The target is the damage-inducible protein DinB from Bacillales.

Target sequence: MNATASLTETMLEELYVVVRTTNGLLKKADPSVYNYRPVENMRSFLELANHLVQIPHIDLAILQEKSEQEIRQLEKKLSAENVTELTHVLEEGYHLIKSYFLSLSEEDFLKKETKAFYAEKGATQAKWLVEIVTHSYHHRGQLFTYLKQTNHDVNMFDLY

Starting binder sequence: SEEEEIEEMFKQLLLRQIISRADTAESAIEANGPGNAEDNEAFARFMQRRTRSMVDSLPLSEETKDFLFSVIDALFARLM

All structures and effects on binding described here are computed, and none has been measured.

## Step 1: F43→R

F43→R makes the binder much less likely to bind, by the model. F43, in the binder's second helix, lies against target M156 and Y160, and with arginine the complex cannot be modelled reliably. A flexible, charged side chain is probably a poor substitute for an aromatic ring on this largely nonpolar patch. The starting sequence remains the working design.

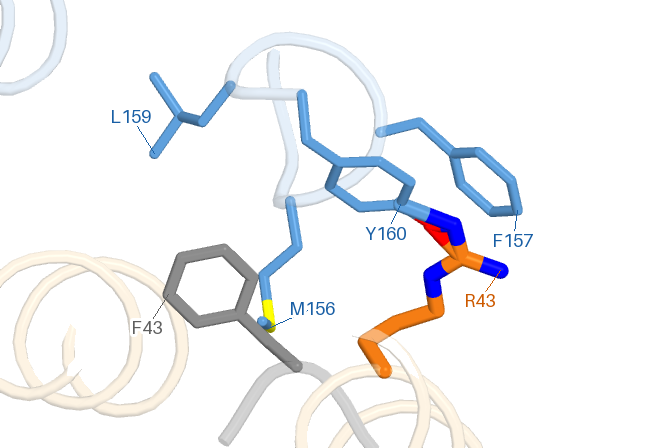
F43→R beside target M156, F157, L159 and Y160, with the old side chain in gray, the new one in orange and target residues in blue. Each close-up shows one of several predicted models, with close polar atoms joined by dashes; the text counts only contacts that most of the models share.

## Step 2: F10→E

F10→E is predicted to be harmless. In the binder's first helix, F10 contacts target A3, T4, L7 and L110. Glutamate keeps A3 and L7, loses L110 and hydrogen-bonds to T4, including its backbone. These polar bonds may offset the loss of the ring. With no clear gain, F10 stays.

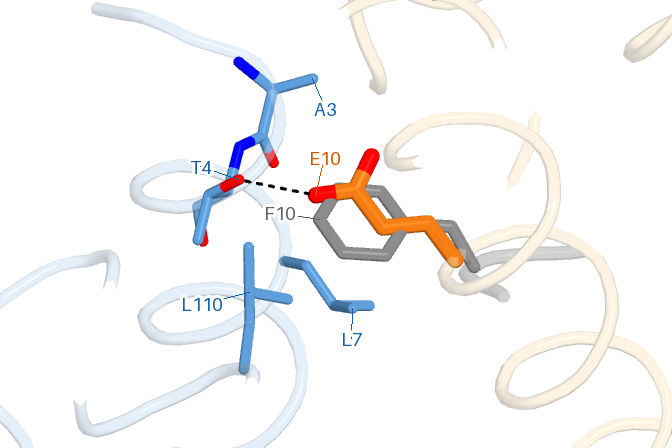
F10→E with target A3, T4, L7 and L110.

## Step 3: L13→A

The L13→A variant scores far below the working design. Binder L13, in the first helix, rests on target A126, K127 and V130. Alanine yields no dependable binding arrangement, presumably because a methyl group cannot cover the surface that leucine does. Leucine is retained.

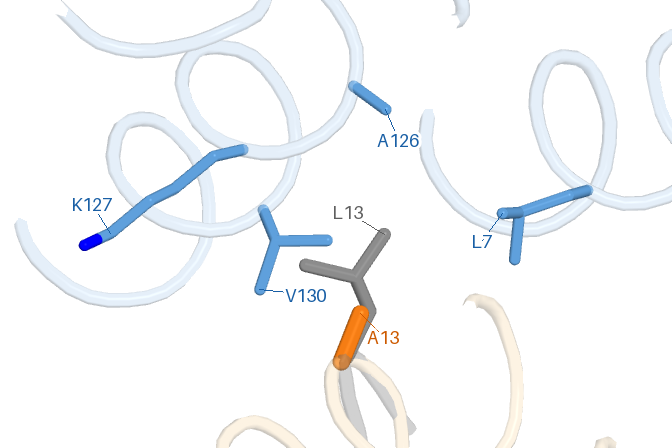
L13→A, overlaid on the earlier design's pose, with target L7, A126, K127 and V130.

## Step 4: L13→K

With L13→K, the modelled interaction becomes much weaker, and the binder's placement is again uncertain. Lysine has the length that alanine lacks, but would bring a positive charge near target K127 and the nonpolar V130. The two failures suggest that the site needs both bulk and hydrophobicity, and L13 stays.

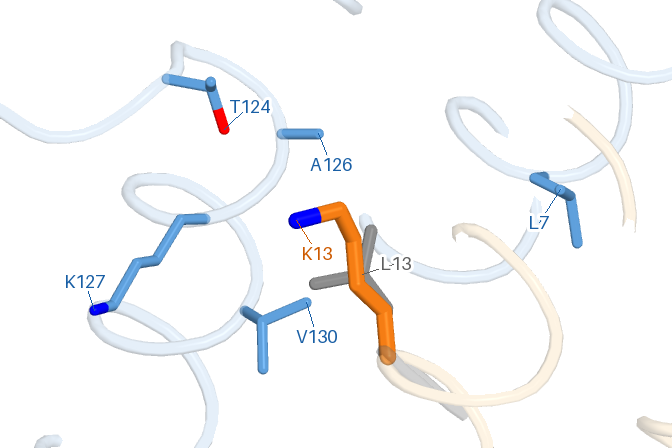
L13→K with target L7, T124, A126, K127 and V130.

## Step 5: S20→T

S20→T leaves the predicted binding essentially unchanged. Either residue, midway along the binder's first helix, contacts target T134, and binder A28 now also reaches target F144. There appears to be room for the added methyl group but little benefit from it, so serine is kept.

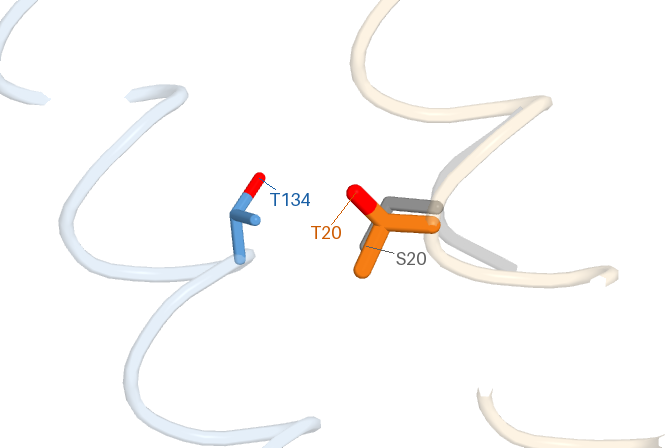
S20→T with target T134.

## Step 6: F43→L

F43→L is predicted to be very harmful. The phenylalanine's fit against target M156 and Y160 gives way to a complex that the model cannot place with confidence. Since leucine fails as arginine did, hydrophobicity alone seems insufficient, and the size or flat face of the ring probably matters. F43 remains.

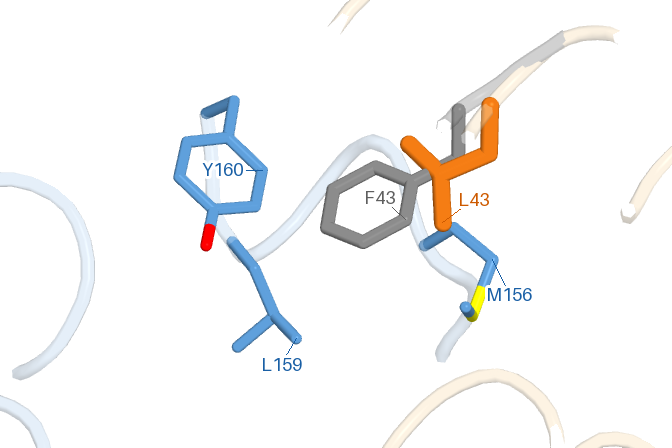
F43→L with target M156, L159 and Y160.

## Step 7: L14→E

After L14→E, the binder is far less likely to bind, by the model, and the mutation is dropped. Binder L14, in the first helix, only grazes target L7, so its contacts hardly explain why no reliable complex emerges. A charge may be costly in these nonpolar surroundings, or leucine may support the binder's own fold.

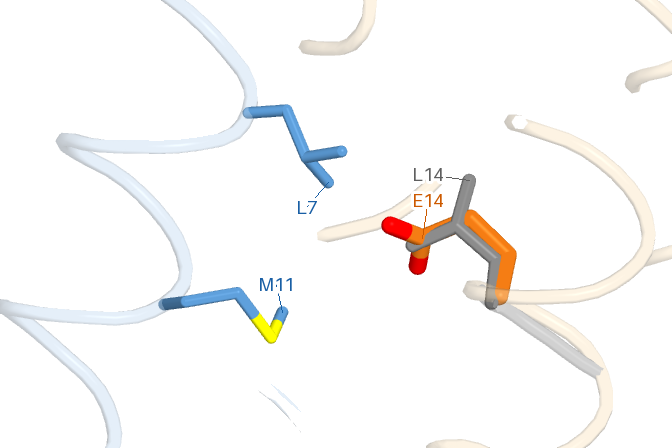
L14→E, overlaid on the earlier design's pose, with target L7 and M11.

## Step 8: N32→G

N32→G scores below the working design and is not kept. Late in the binder's first helix, N32 hydrogen-bonds to target K148 and contacts M156, whereas glycine merely brushes K148. Binder A31 also loses target F144, and binder R16 comes near the like-charged target K127. The missing side chain probably loosens this end of the interface.

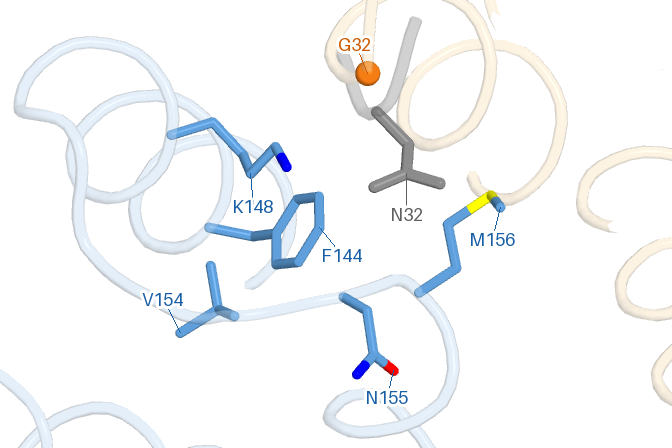
N32→G with target F144, K148, V154, N155 and M156.

## Step 9: D39→E

D39→E is predicted to be helpful. D39, in the binder's second helix, has no persistent contact with the target, while glutamate reaches target M156. The charge is the same, so the gain plausibly comes from the extra methylene group, which lets the side chain lie against the methionine. E39 enters the working design.

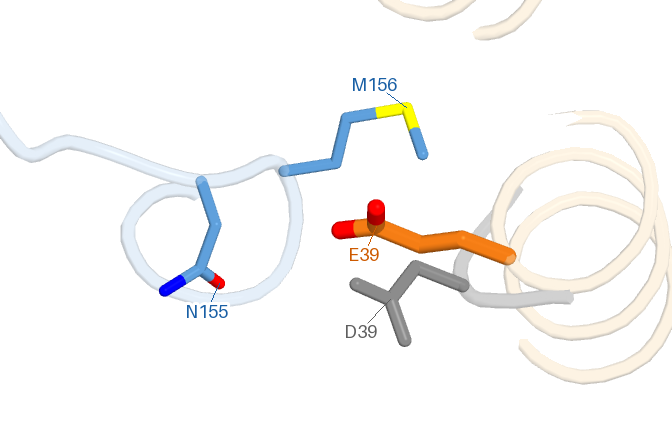
D39→E with target N155 and M156.

## Step 10: L58→I

The modelled interaction gets stronger with L58→I. In the loop after the binder's second helix, leucine contacts target S6 and T10, whereas isoleucine contacts L7 and T10. Branching closer to the backbone may give a better hydrophobic fit against L7, even though binder M54 loses target T10. I58 is carried forward alongside E39.

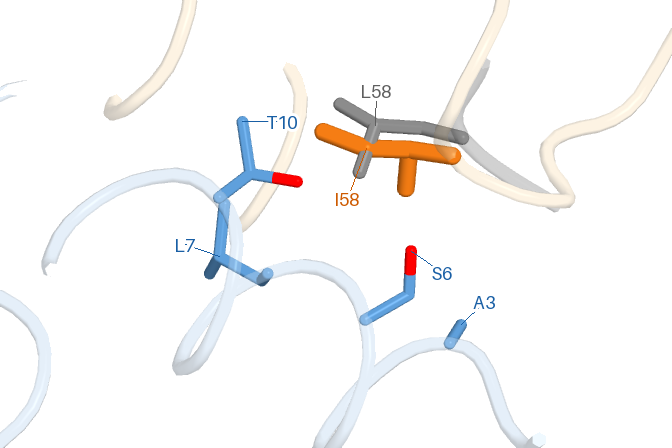
L58→I with target A3, S6, L7 and T10.

## Step 11: S20→E

S20→E makes the binder less likely to bind, by the model. Glutamate extends beyond target T134 to Y137 and H138, hydrogen-bonding to the H138 backbone, while binder A31 loses target F144. The cost of partly burying a carboxylate may outweigh the added contacts. Serine stays.

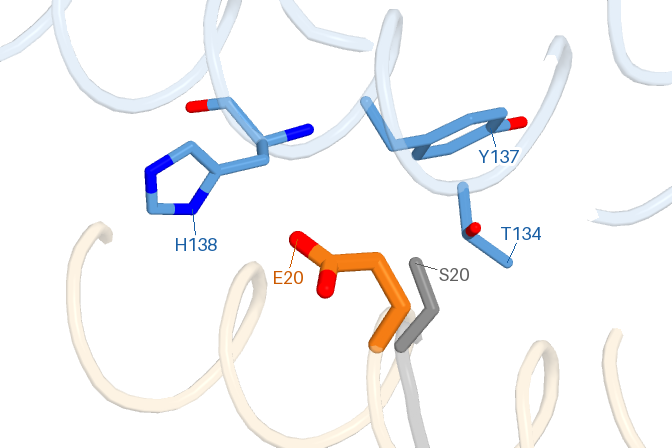
S20→E with target T134, Y137 and H138.

## Step 12: E39→P

E39→P is predicted to be harmful, so E39 is retained. Proline keeps only a marginal contact with target M156, which the binder's glutamate lies against. This fits the idea that reach matters here, although proline may also disturb the second helix.

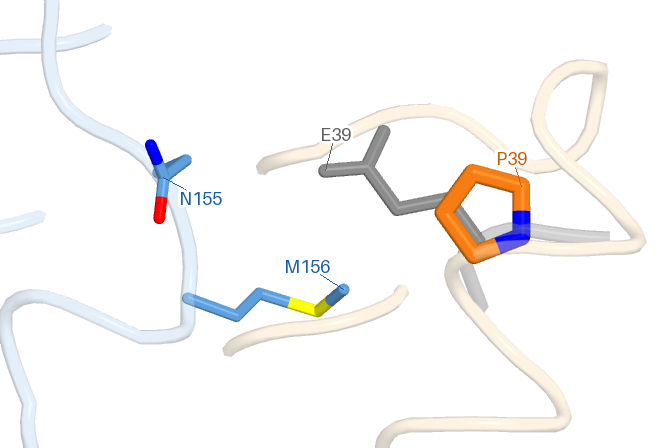
E39→P with target N155 and M156.

## Step 13: I58→Y

I58→Y scores far below the working design. Tyrosine keeps target L7 and T10 and adds S6, but binder E2 loses its salt bridge to target K111, and binder M54 loses target E14. The large ring may shift the binder out of a fit that suits a compact side chain. Isoleucine remains.

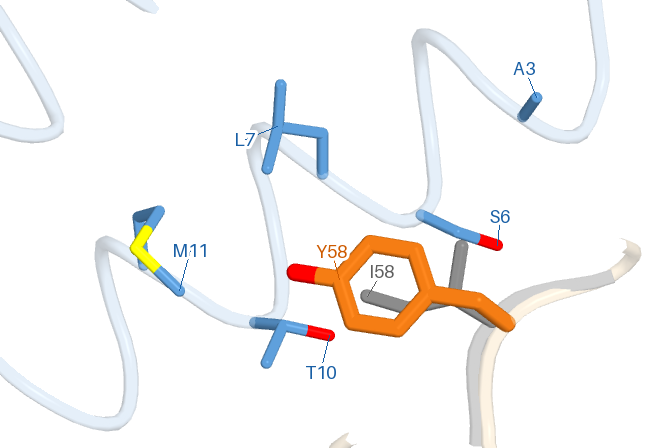
I58→Y with target A3, S6, L7, T10 and M11.

## Step 14: S20→D

With S20→D, the modelled interaction gets weaker. Aspartate still meets target T134, but binder A28 and I29 lose target M156, and the contacts of binder E39 and F43 rearrange nearby. Both acidic residues fare worse than serine or threonine, suggesting that negative charge is unwelcome here. The mutation is discarded.

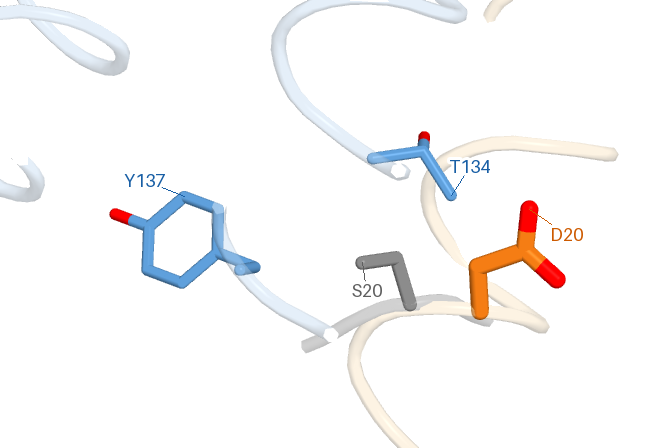
S20→D with target T134 and Y137.

## Step 15: A28→N

The A28→N variant scores about level with the working design. In the binder's first helix, this position trades target M156 for L159. Binder T24 and N32 gain target Y137 and F144, respectively, while other contacts disappear, including the salt bridge from binder E2 to target K111. Gains and losses seem to cancel, and alanine stays.

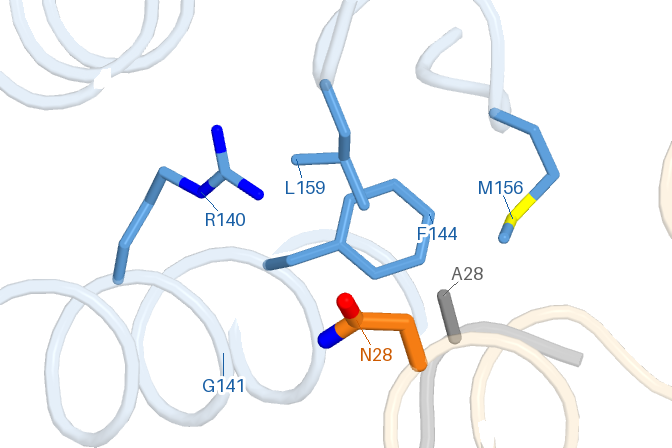
A28→N with target R140, G141, F144, M156 and L159.

## Step 16: M54→H

M54→H is predicted to be harmless but is not adopted. Binder M54, in the second helix, contacts target E14, and histidine keeps that contact while adding T10. Binder I58 meanwhile exchanges target T10 for A3. The site appears to accept a polar ring about as readily as methionine.

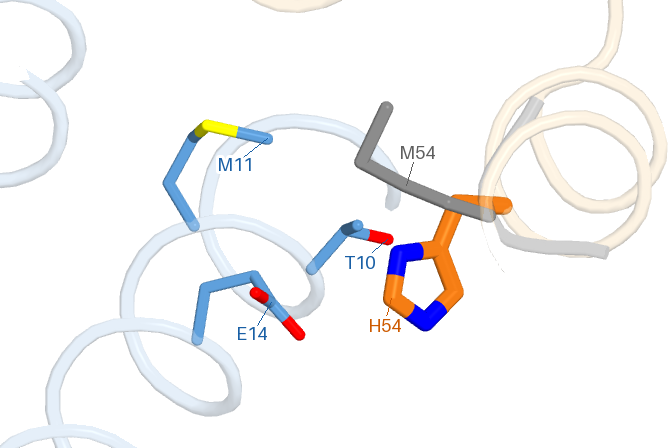
M54→H with target T10, M11 and E14.

## Step 17: F10→M

By the model, the binder is about as likely to bind after F10→M as before. Methionine retains target A3 and L7 but gives up T4 and L110, while binder Q17 gains hydrogen bonds to target T134 and the V130 backbone. As with glutamate, the ring seems dispensable. F10 nevertheless stays, since nothing is clearly gained.

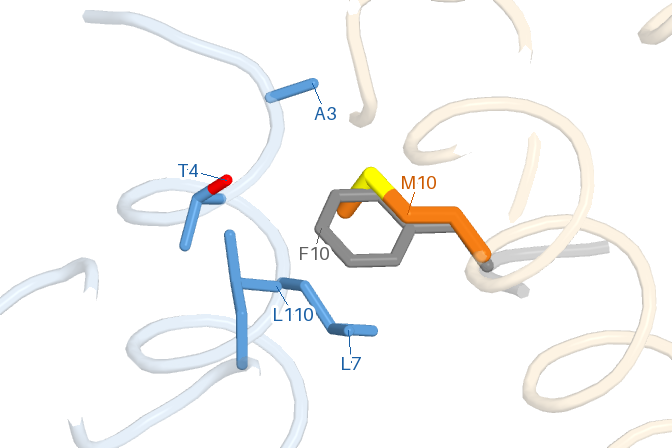
F10→M with target A3, T4, L7 and L110.

## Step 18: R21→Q

The R21→Q variant scores above the working design. R21, in the binder's first helix, forms a salt bridge with target E14. Glutamine instead lies against target Y137, and binder T24 gains target Y160. Binder R50 also pairs with E14, so the bridge from R21 may be redundant and worth trading for closer packing. Q21 joins the working design.

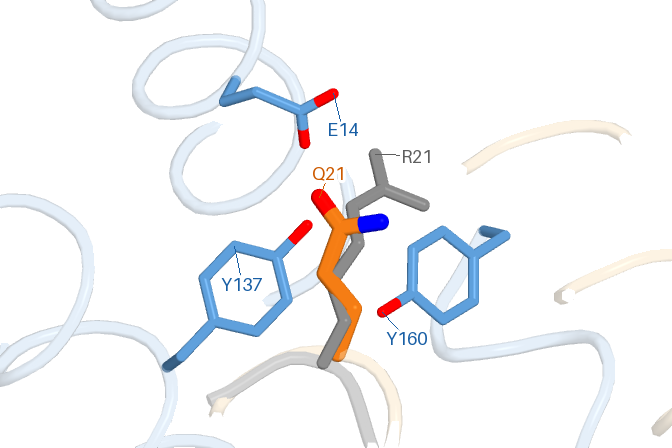
R21→Q with target E14, Y137 and Y160.

## Step 19: R50→V

R50→V weakens the modelled interaction. In the binder's second helix, R50 forms a salt bridge with target E14 and contacts Y160, while valine makes no lasting contact with the target. Binder Q21 now hydrogen-bonds to E14, which apparently cannot replace the long, charged side chain. Binder I29 and F46 also lose target M156 and F157, respectively. R50 is retained.

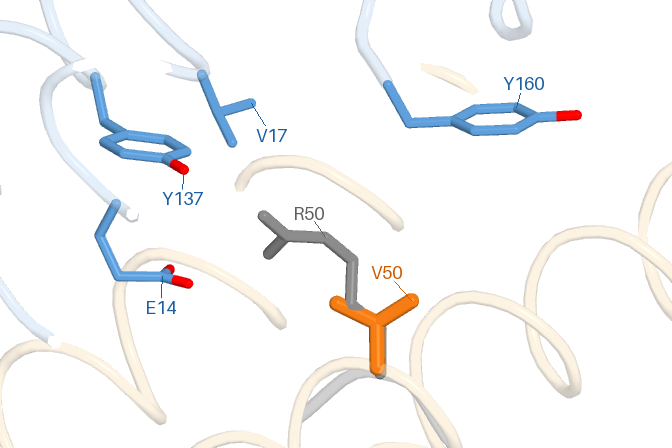
R50→V with target E14, V17, Y137 and Y160.

## Final design and target preferences

The best design combines D39→E, L58→I and R21→Q. It is far more likely to bind than the starting sequence, by the model, and its interface is predicted with confidence.

Final binder sequence: SEEEEIEEMFKQLLLRQIISQADTAESAIEANGPGNAEENEAFARFMQRRTRSMVDSIPLSEETKDFLFSVIDALFARLM

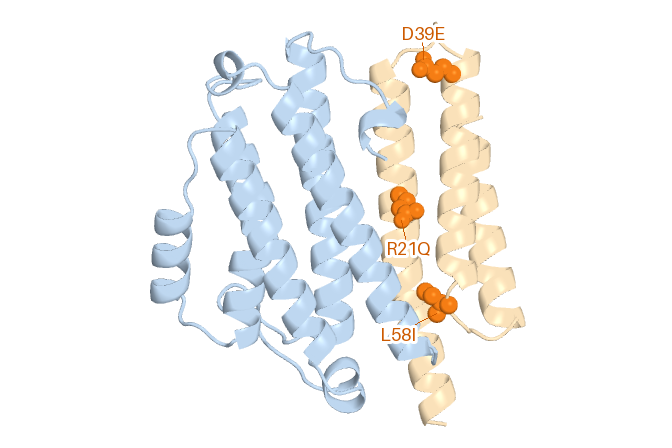
The final complex, with the target in pale blue, the binder in pale orange and the side chains that differ from the start as orange spheres.

The predictions favor a binder that covers several largely nonpolar patches. At the target's C-terminus, M156, F157 and Y160 are best met by phenylalanine at binder position 43, where even leucine falls short. Nearby, the model favors asparagine over glycine at 32, and the reach of glutamate over aspartate or proline at 39. Target A126, K127 and V130 call for a sizeable hydrophobic residue, leucine, at binder 13. Near target L7, the preferred binder residues are leucine at 14 and a compact isoleucine at 58.

Among polar positions, the predictions favor arginine at binder 50 to pair with target E14, neutral glutamine at 21 against target Y137, and a small, uncharged serine or threonine at 20 against target T134. Binder positions 10, 28 and 54 tolerate the substitutions tried.

The changes predicted to be harmful include shortening the side chains at binder 13, 32 or 50, placing a charge at 13, 14 or 43, an acid at 20, and a bulky tyrosine at 58. Extra contacts alone are a poor guide, since both S20→E and I58→Y add contacts at the mutated position yet weaken the modelled interaction.